Designing a nanobody against a greasy helical face with charged edges on an archaeal DUF3303 protein

The chemical problem here is a mixed surface. The target is a DUF3303 domain-containing protein from Archaea, and the sequence shown may be only one domain of it. The site combines helical residues L68, F71, A72 and L80 with strand residue V87, all of which favor nonpolar partners. Around them sit acidic D65 and basic K38, K69 and R86. A binder has to cover the greasy part without stranding charge or placing like charges together.

Target sequence: MLVMQAVKHPADLCPAYNEKYRAMTVEWYEKIEQLASKHGVKFLGSYSDHMAHIVFALYDTPSMDSLLKMFAEPEMSAPLAFCKGRVFPVYDHKTTLSMIKK

The binder is a nanobody (VHH), a single antibody domain that makes contact mainly through three loops, CDR1 to CDR3. Both chains are numbered sequentially as shown, not by an antibody scheme.

Starting nanobody: EVQLVESGGGLVQPGGSLRLSCTASGMGSGIDQMGWYRQAPGNQRELAATISDSGNTLYADSVKGRFTISRDKNTVYLQMNSLKPEDTAVYYCHLLLLDRGGELSQYWGQGTQVTVSS

Here is the predicted structure of the unmutated complex.
Amino acid sequence: MLVMQAVKHPADLCPAYNEKYRAMTVEWYEKIEQLASKHGVKFLGSYSDHMAHIVFALYDTPSMDSLLKMFAEPEMSAPLAFCKGRVFPVYDHKTTLSMIKK
Amino acid sequence: EVQLVESGGGLVQPGGSLRLSCTASGMGSGIDQMGWYRQAPGNQRELAATISDSGNTLYADSVKGRFTISRDKNTVYLQMNSLKPEDTAVYYCHLLLLDRGGELSQYWGQGTQVTVSS
């Protein structure tokens, strides 16, 4: 199942200006593919909106349980100290088109 | 709001046992996972064991067969048997919560010391 994670940080806690949060963010980017695969989760990509201070990450996971196990890794959960995250299922456009054409 | 209350740490001899407990309060509805992480001096914090609200467990290889995680509603237990000096660490309760609105949050306990020494 495809799942989107959206994380937002306040502008005054941005990793660009805070060395502690920068280090957490760097470790997240460096470890995400390995730690996802450890739990059977496929990391499909991450995309940043620098103006809004939002990072999007897309996963293909066998279950929400597998995804939560991946998020529980210290390197994956550390940014929650300064970010707020939302996690929600998403559908590719072909799936959506098939659903609405019925 | 969300609070984690830990207990059960202490000093034991090698081969001994301890049982840790952690109670989460102030949680809303949603999906959650609770567990125990540990950090020895000079090491990074590492996973010991987790259990989801549906009862699915995960253990680090270093504790398999010796530690058992269990859960009764919002209270998680870690039964630690056949303790070794390398199990000496601060043990932290961890809660990962995905609420109904899709917000992901985490909470940590203050940590409890486990010391295995003769």

Structures and rankings alike are computed predictions; nobody has measured any of this binding.

In the starting model, binder CDR3 residues L96, L98 and L104 cover target L68, F71, A72 and V87. Binder CDR2 residues S52 and N56 hydrogen-bond to target D65, while L58 lies against target K69. This starting nanobody is the current lead, and each design below is compared with the lead of its moment.

1. The mutation is G102E, in CDR3 of the binder. This design underperforms the current lead in silico, so the lead is unchanged. Binder G102 pairs backbone to backbone with target V87, and the model gives E102 no dependable placement. A likely reason is that glutamate brings bulk and charge to a spot beside a nonpolar valine, where glycine brings neither.

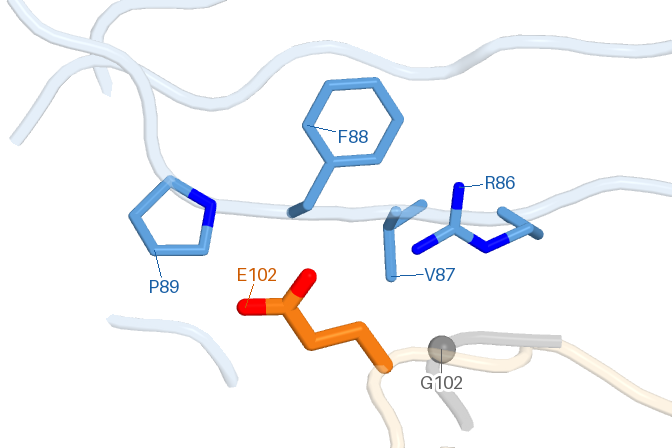
Close-up of G102E, with the old side chain in gray, the new one in orange and target residues R86, V87, F88 and P89 in blue. The close-ups each come from a single predicted structure, whose polar contacts are dashed; the discussion ignores those that don't recur across predictions.

2. This design combines S52K in CDR2 with Q106H in CDR3. It underperforms in silico, and the lead stays put. Binder S52 hydrogen-bonds to target D65, while the side chain of Q106 bonds to target S77, including its backbone, and touches L80. Neither replacement has a reliable modelled position. Lysine could in principle attract D65, but it would also be near the like-charged K69. With two mutations made together, the loss cannot be assigned to either.

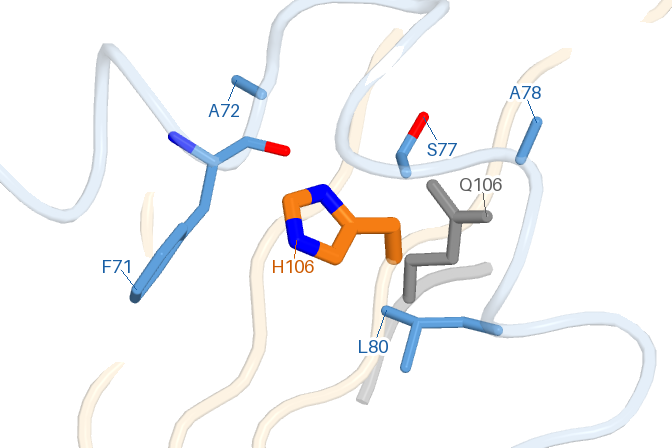
Close-up of Q106H beside target residues F71, A72, S77, A78 and L80.

3. Here the mutation is S52T alone, in CDR2. The design performs on a par with the current lead in silico, and the lead is kept. Threonine retains the hydrogen bond to target D65 and adds direct contact with the same residue, while binder Q33 gains a bond to the backbone of target L68. Threonine is serine plus a methyl group, so a conservative result is unsurprising, though the added contacts bring no predicted gain.

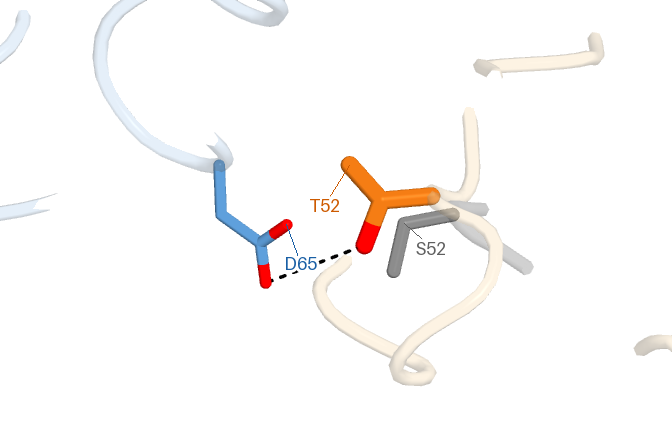
Close-up of S52T beside target residue D65.

4. The mutation is E103D, in CDR3. In silico this design neither outperforms nor underperforms the current lead, which remains in place. Binder E103 only grazes target K84, G85 and R86, whereas D103 is modelled in a salt bridge with R86. Both side chains carry a negative charge, which probably suits this basic edge either way. The contacts don't explain why the new salt bridge earns nothing.

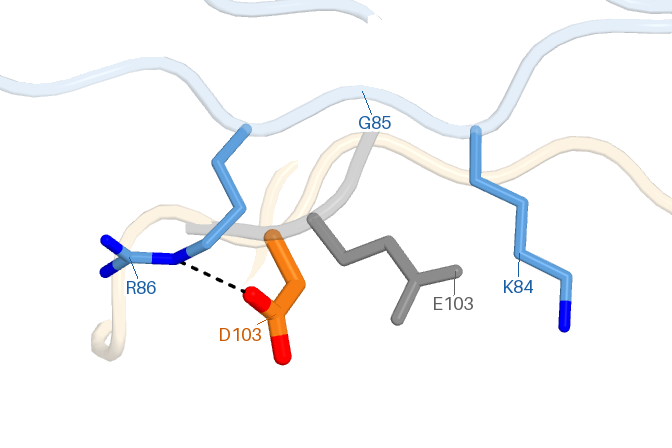
Close-up of E103D beside target residues K84, G85 and R86.

5. G101Y puts a large aromatic side chain into CDR3. The result is level with the current lead in silico, so nothing is carried forward. The binder's G101 uses its backbone to hydrogen-bond to target R86, and the model is unsure where Y101 sits. Since the original contact doesn't involve a side chain, the position may simply be indifferent to what is attached, but the uncertain pose keeps that tentative.

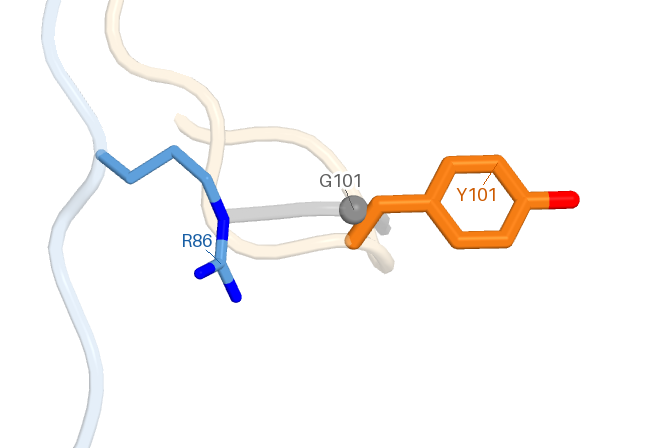
Close-up of G101Y beside target residue R86.

6. Two CDR3 mutations, L98R and E103D, go in together. The design underperforms the current lead in silico and is dropped. Binder L98 rests against target V87, a nonpolar pairing, and neither new side chain is placed with confidence. E103D on its own made no clear difference, so suspicion falls on L98R. Swapping a greasy side chain for a charged one beside valine would plausibly cost affinity, although an interplay between the two mutations can't be excluded.

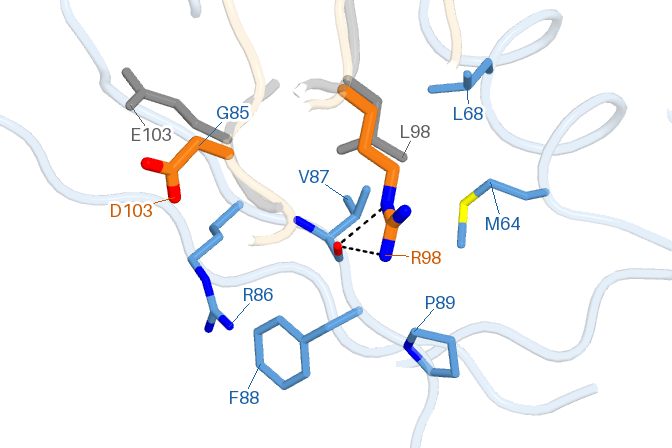
Close-up of L98R and E103D beside target residues M64, L68, G85, R86, V87, F88 and P89.

7. This design pairs N56Q in CDR2 with L104P in CDR3. It underperforms in silico, leaving the current lead as it was. Binder N56 hydrogen-bonds to target D65. L104 covers target F71 and V87 and also pairs backbone to backbone with G85. Both new residues lack a trustworthy pose. Proline has less nonpolar surface than leucine to offer F71 and V87, which may contribute, but the pair isn't separated here.

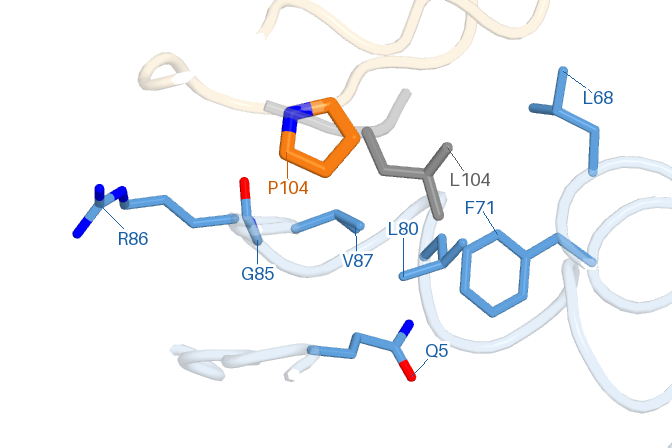
Close-up of L104P beside target residues Q5, L68, F71, L80, G85, R86 and V87.

8. The mutation is L58Y, at the end of CDR2. This design outperforms the current lead in silico and becomes the new one. Binder L58 touches only target K69. Y58 keeps that contact, reaches H39 and hydrogen-bonds to K38, while binder Q33 also picks up contacts with target L68. Tyrosine is both aromatic and polar, which probably suits a basic, partly polar patch better than a purely greasy leucine.

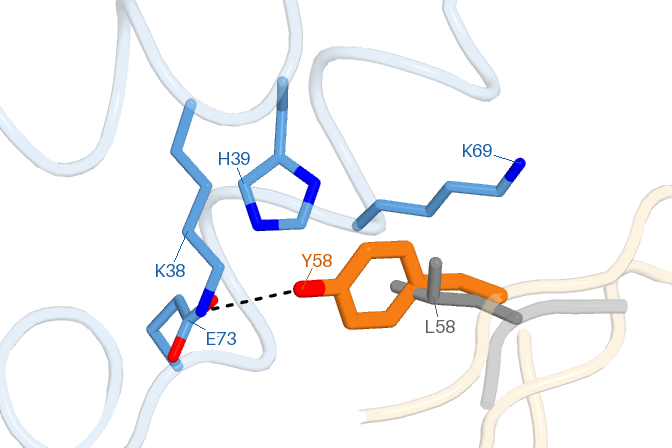
Close-up of L58Y beside target residues K38, H39, K69 and E73.

9. L104N replaces a CDR3 leucine with a polar side chain. It underperforms the current lead by a wide margin in silico, so the lead carrying Y58 stands. Binder L104 sits against target F71 and pairs through its backbone with G85, while N104 has no well-defined position. The likely reason is polarity, since asparagine is a poor partner for a phenylalanine.

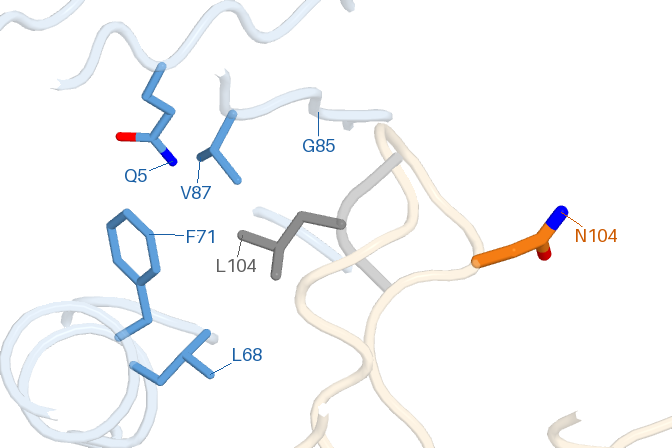
Close-up of L104N, laid onto the earlier design's pose, beside target residues Q5, L68, F71, G85 and V87.

10. Q33I in CDR1 is combined with D53Y in CDR2. The design outperforms the current lead in silico and replaces it. Binder Q33 has been bonding to the backbone of target L68 and K69; I33 gives up those bonds but touches L68, K69 and A72. Binder D53 sits near target D65, a like charge, whereas Y53 contacts D65 and L68. Losing that repulsion and gaining nonpolar surface both plausibly help, but their shares are unknown. Some CDR3 contacts also disappear, namely L96 with L68 and Q106 with S77.

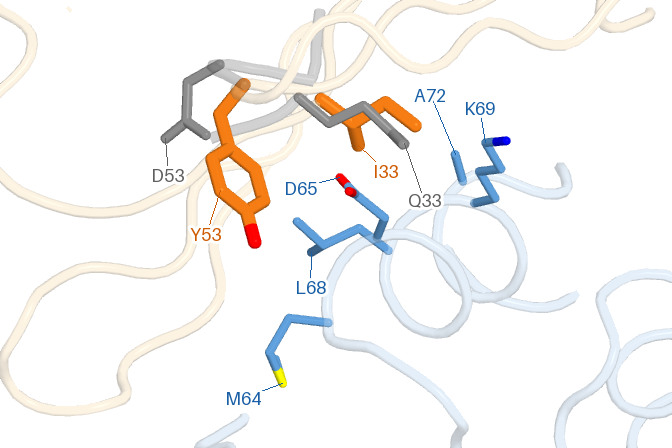
Close-up of Q33I and D53Y beside target residues M64, D65, L68, K69 and A72.

11. Two neighboring CDR2 mutations, N56S and T57P, are made together. This design outperforms the current lead in silico, and both are carried forward. Binder N56 bonds to target D65, while S56 bonds to K69 instead. Position 57 hydrogen-bonds to K69 through its backbone both before and after. Serine is small and polar, which is compatible with the new contact, but one bond traded for another doesn't account for the gain, and neither mutation can claim it alone.

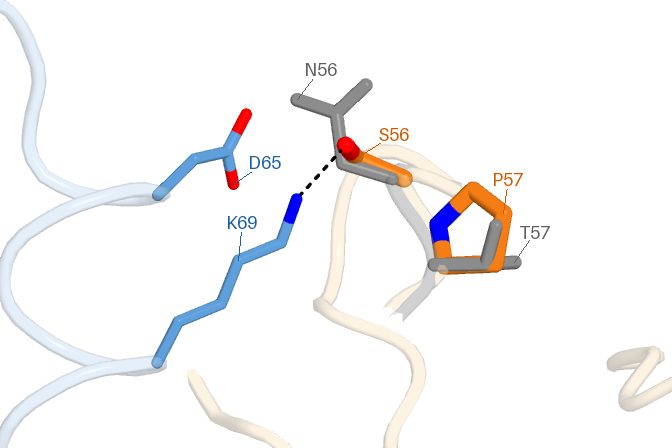
Close-up of N56S and T57P beside target residues D65 and K69.

12. The mutation is S52N, in CDR2. It underperforms the current lead heavily in silico and is discarded. N52 still hydrogen-bonds to target D65, as S52 does, so the direct contact doesn't explain the fall. What changes is nearby: binder Y53 no longer touches target L68, and S54 loses its bond to D65. Asparagine's larger polar side chain may be crowding these neighbors.

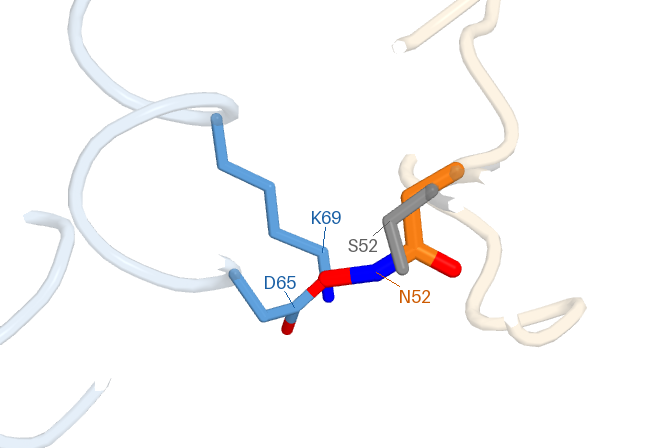
Close-up of S52N beside target residues D65 and K69.

13. G101R places a long, positively charged side chain in CDR3. The design is indistinguishable from the current lead in silico, and the lead is retained. The binder's backbone at 101 still hydrogen-bonds to target R86, with no listed contact from the new side chain. Together with G101Y, this suggests that the position tolerates very different side chains because its modelled contact runs through the backbone.

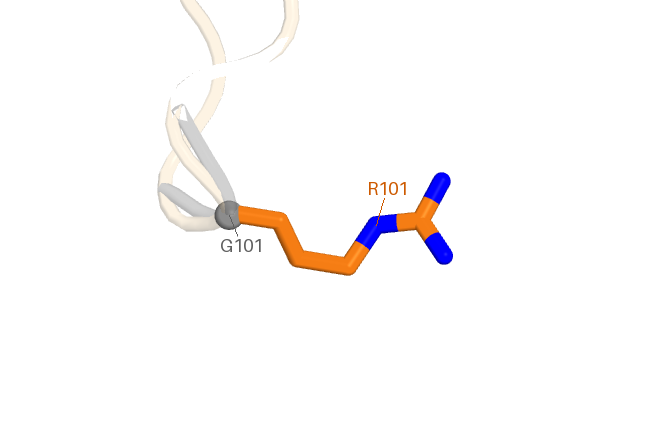
Close-up of G101R, with no target residue close enough to be drawn.

14. D32Y in CDR1 is joined by Y53S in CDR2. The design underperforms the current lead by a large margin in silico and goes no further. Binder position 32 lies at the fringe of target L68 before and after. Y53 contacts L68, but S53 holds no steady contact with the target, even though binder L98 now reaches L68. Serine is probably too small and polar to replace the tyrosine, but D32Y may share the blame.

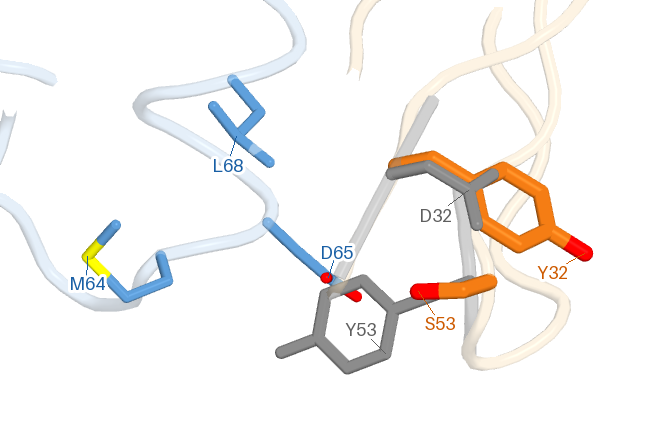
Close-up of D32Y and Y53S beside target residues M64, D65 and L68.

15. S52T is made again, now on a lead carrying I33, Y53, S56, P57 and Y58. This time it outperforms the current lead in silico and takes its place. T52 keeps the hydrogen bond to target D65 and adds contacts with D65 and K69. The extra methyl group may fit better among the changed neighbors, though the contacts alone don't settle why the same mutation was neutral earlier.

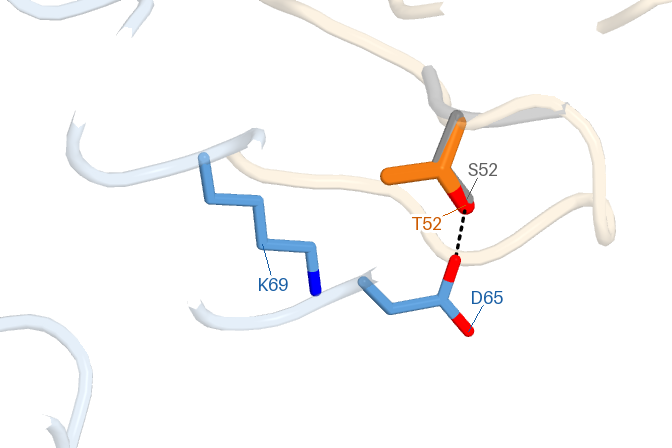
Close-up of S52T beside target residues D65 and K69.

16. I33F in CDR1 is combined with P57Y in CDR2. The design falls far short of the current lead in silico, so the lead keeps I33 and P57. Binder I33 touches target L68, K69 and A72, and P57 bonds to K69 through its backbone; neither new residue is confidently placed. Phenylalanine is nonpolar like isoleucine but larger, so size may be the trouble at 33. The double change leaves that open.

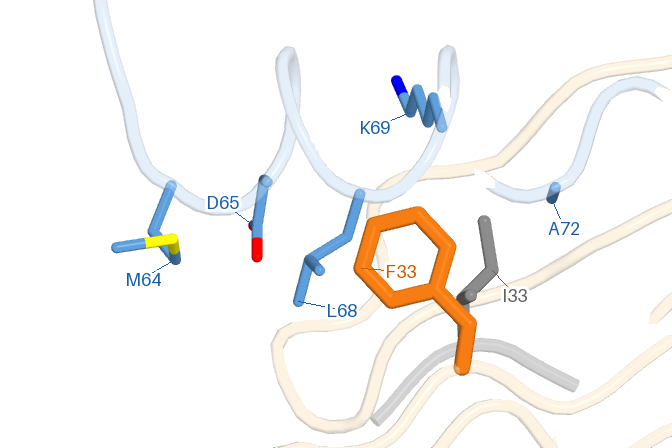
Close-up of I33F beside target residues M64, D65, L68, K69 and A72.

The best design overall is therefore the lead from design 15, with Q33I, S52T, D53Y, N56S, T57P and L58Y. It outperforms the starting nanobody by a wide margin in silico, and its predicted interface is confident.

Final nanobody: EVQLVESGGGLVQPGGSLRLSCTASGMGSGIDIMGWYRQAPGNQRELAATITYSGSPYYADSVKGRFTISRDKNTVYLQMNSLKPEDTAVYYCHLLLLDRGGELSQYWGQGTQVTVSS

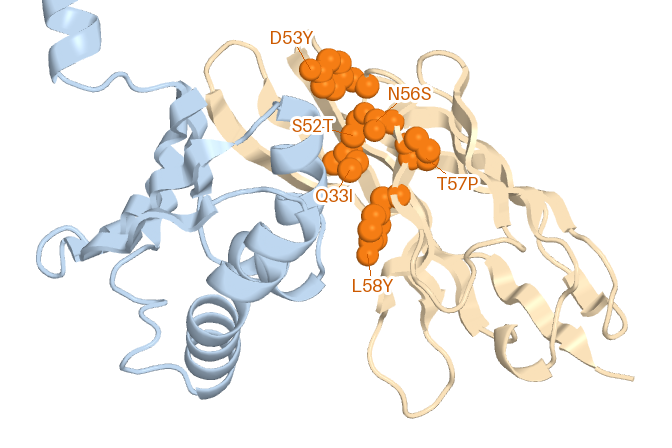
The whole final complex, with the target in pale blue, the binder in pale orange and the side chains that differ from the start as orange spheres.

What does this target want from a binder? The predictions favor nonpolar side chains over the greasy center. Leucine at binder 104, against target F71, L80 and V87, has the clearest support, since asparagine there is costly. Leucine at 98 is probably needed beside V87, and isoleucine at 33 suits L68 and A72, though both rest on paired mutations.

Around target D65 and K69, they favor compact hydroxyl side chains: threonine at 52, with serine at 56 less certain because it arrived with P57. A hydrogen bond to D65 isn't enough by itself, as S52N shows. Tyrosine at 58 is well supported beside K38, H39 and K69. Tyrosine at 53 looks better than aspartate near D65 or serine near L68, but neither comparison is isolated.

In CDR3, glycine at 102 is favored over glutamate, while 101 appears permissive and 103 accepts either acid. Keeping glutamine at 106 is the cautious choice, as histidine was tried only alongside S52K. The things to avoid are polar or charged replacements facing F71 and V87, negative charge beside D65, and bulk that disturbs the CDR2 contacts.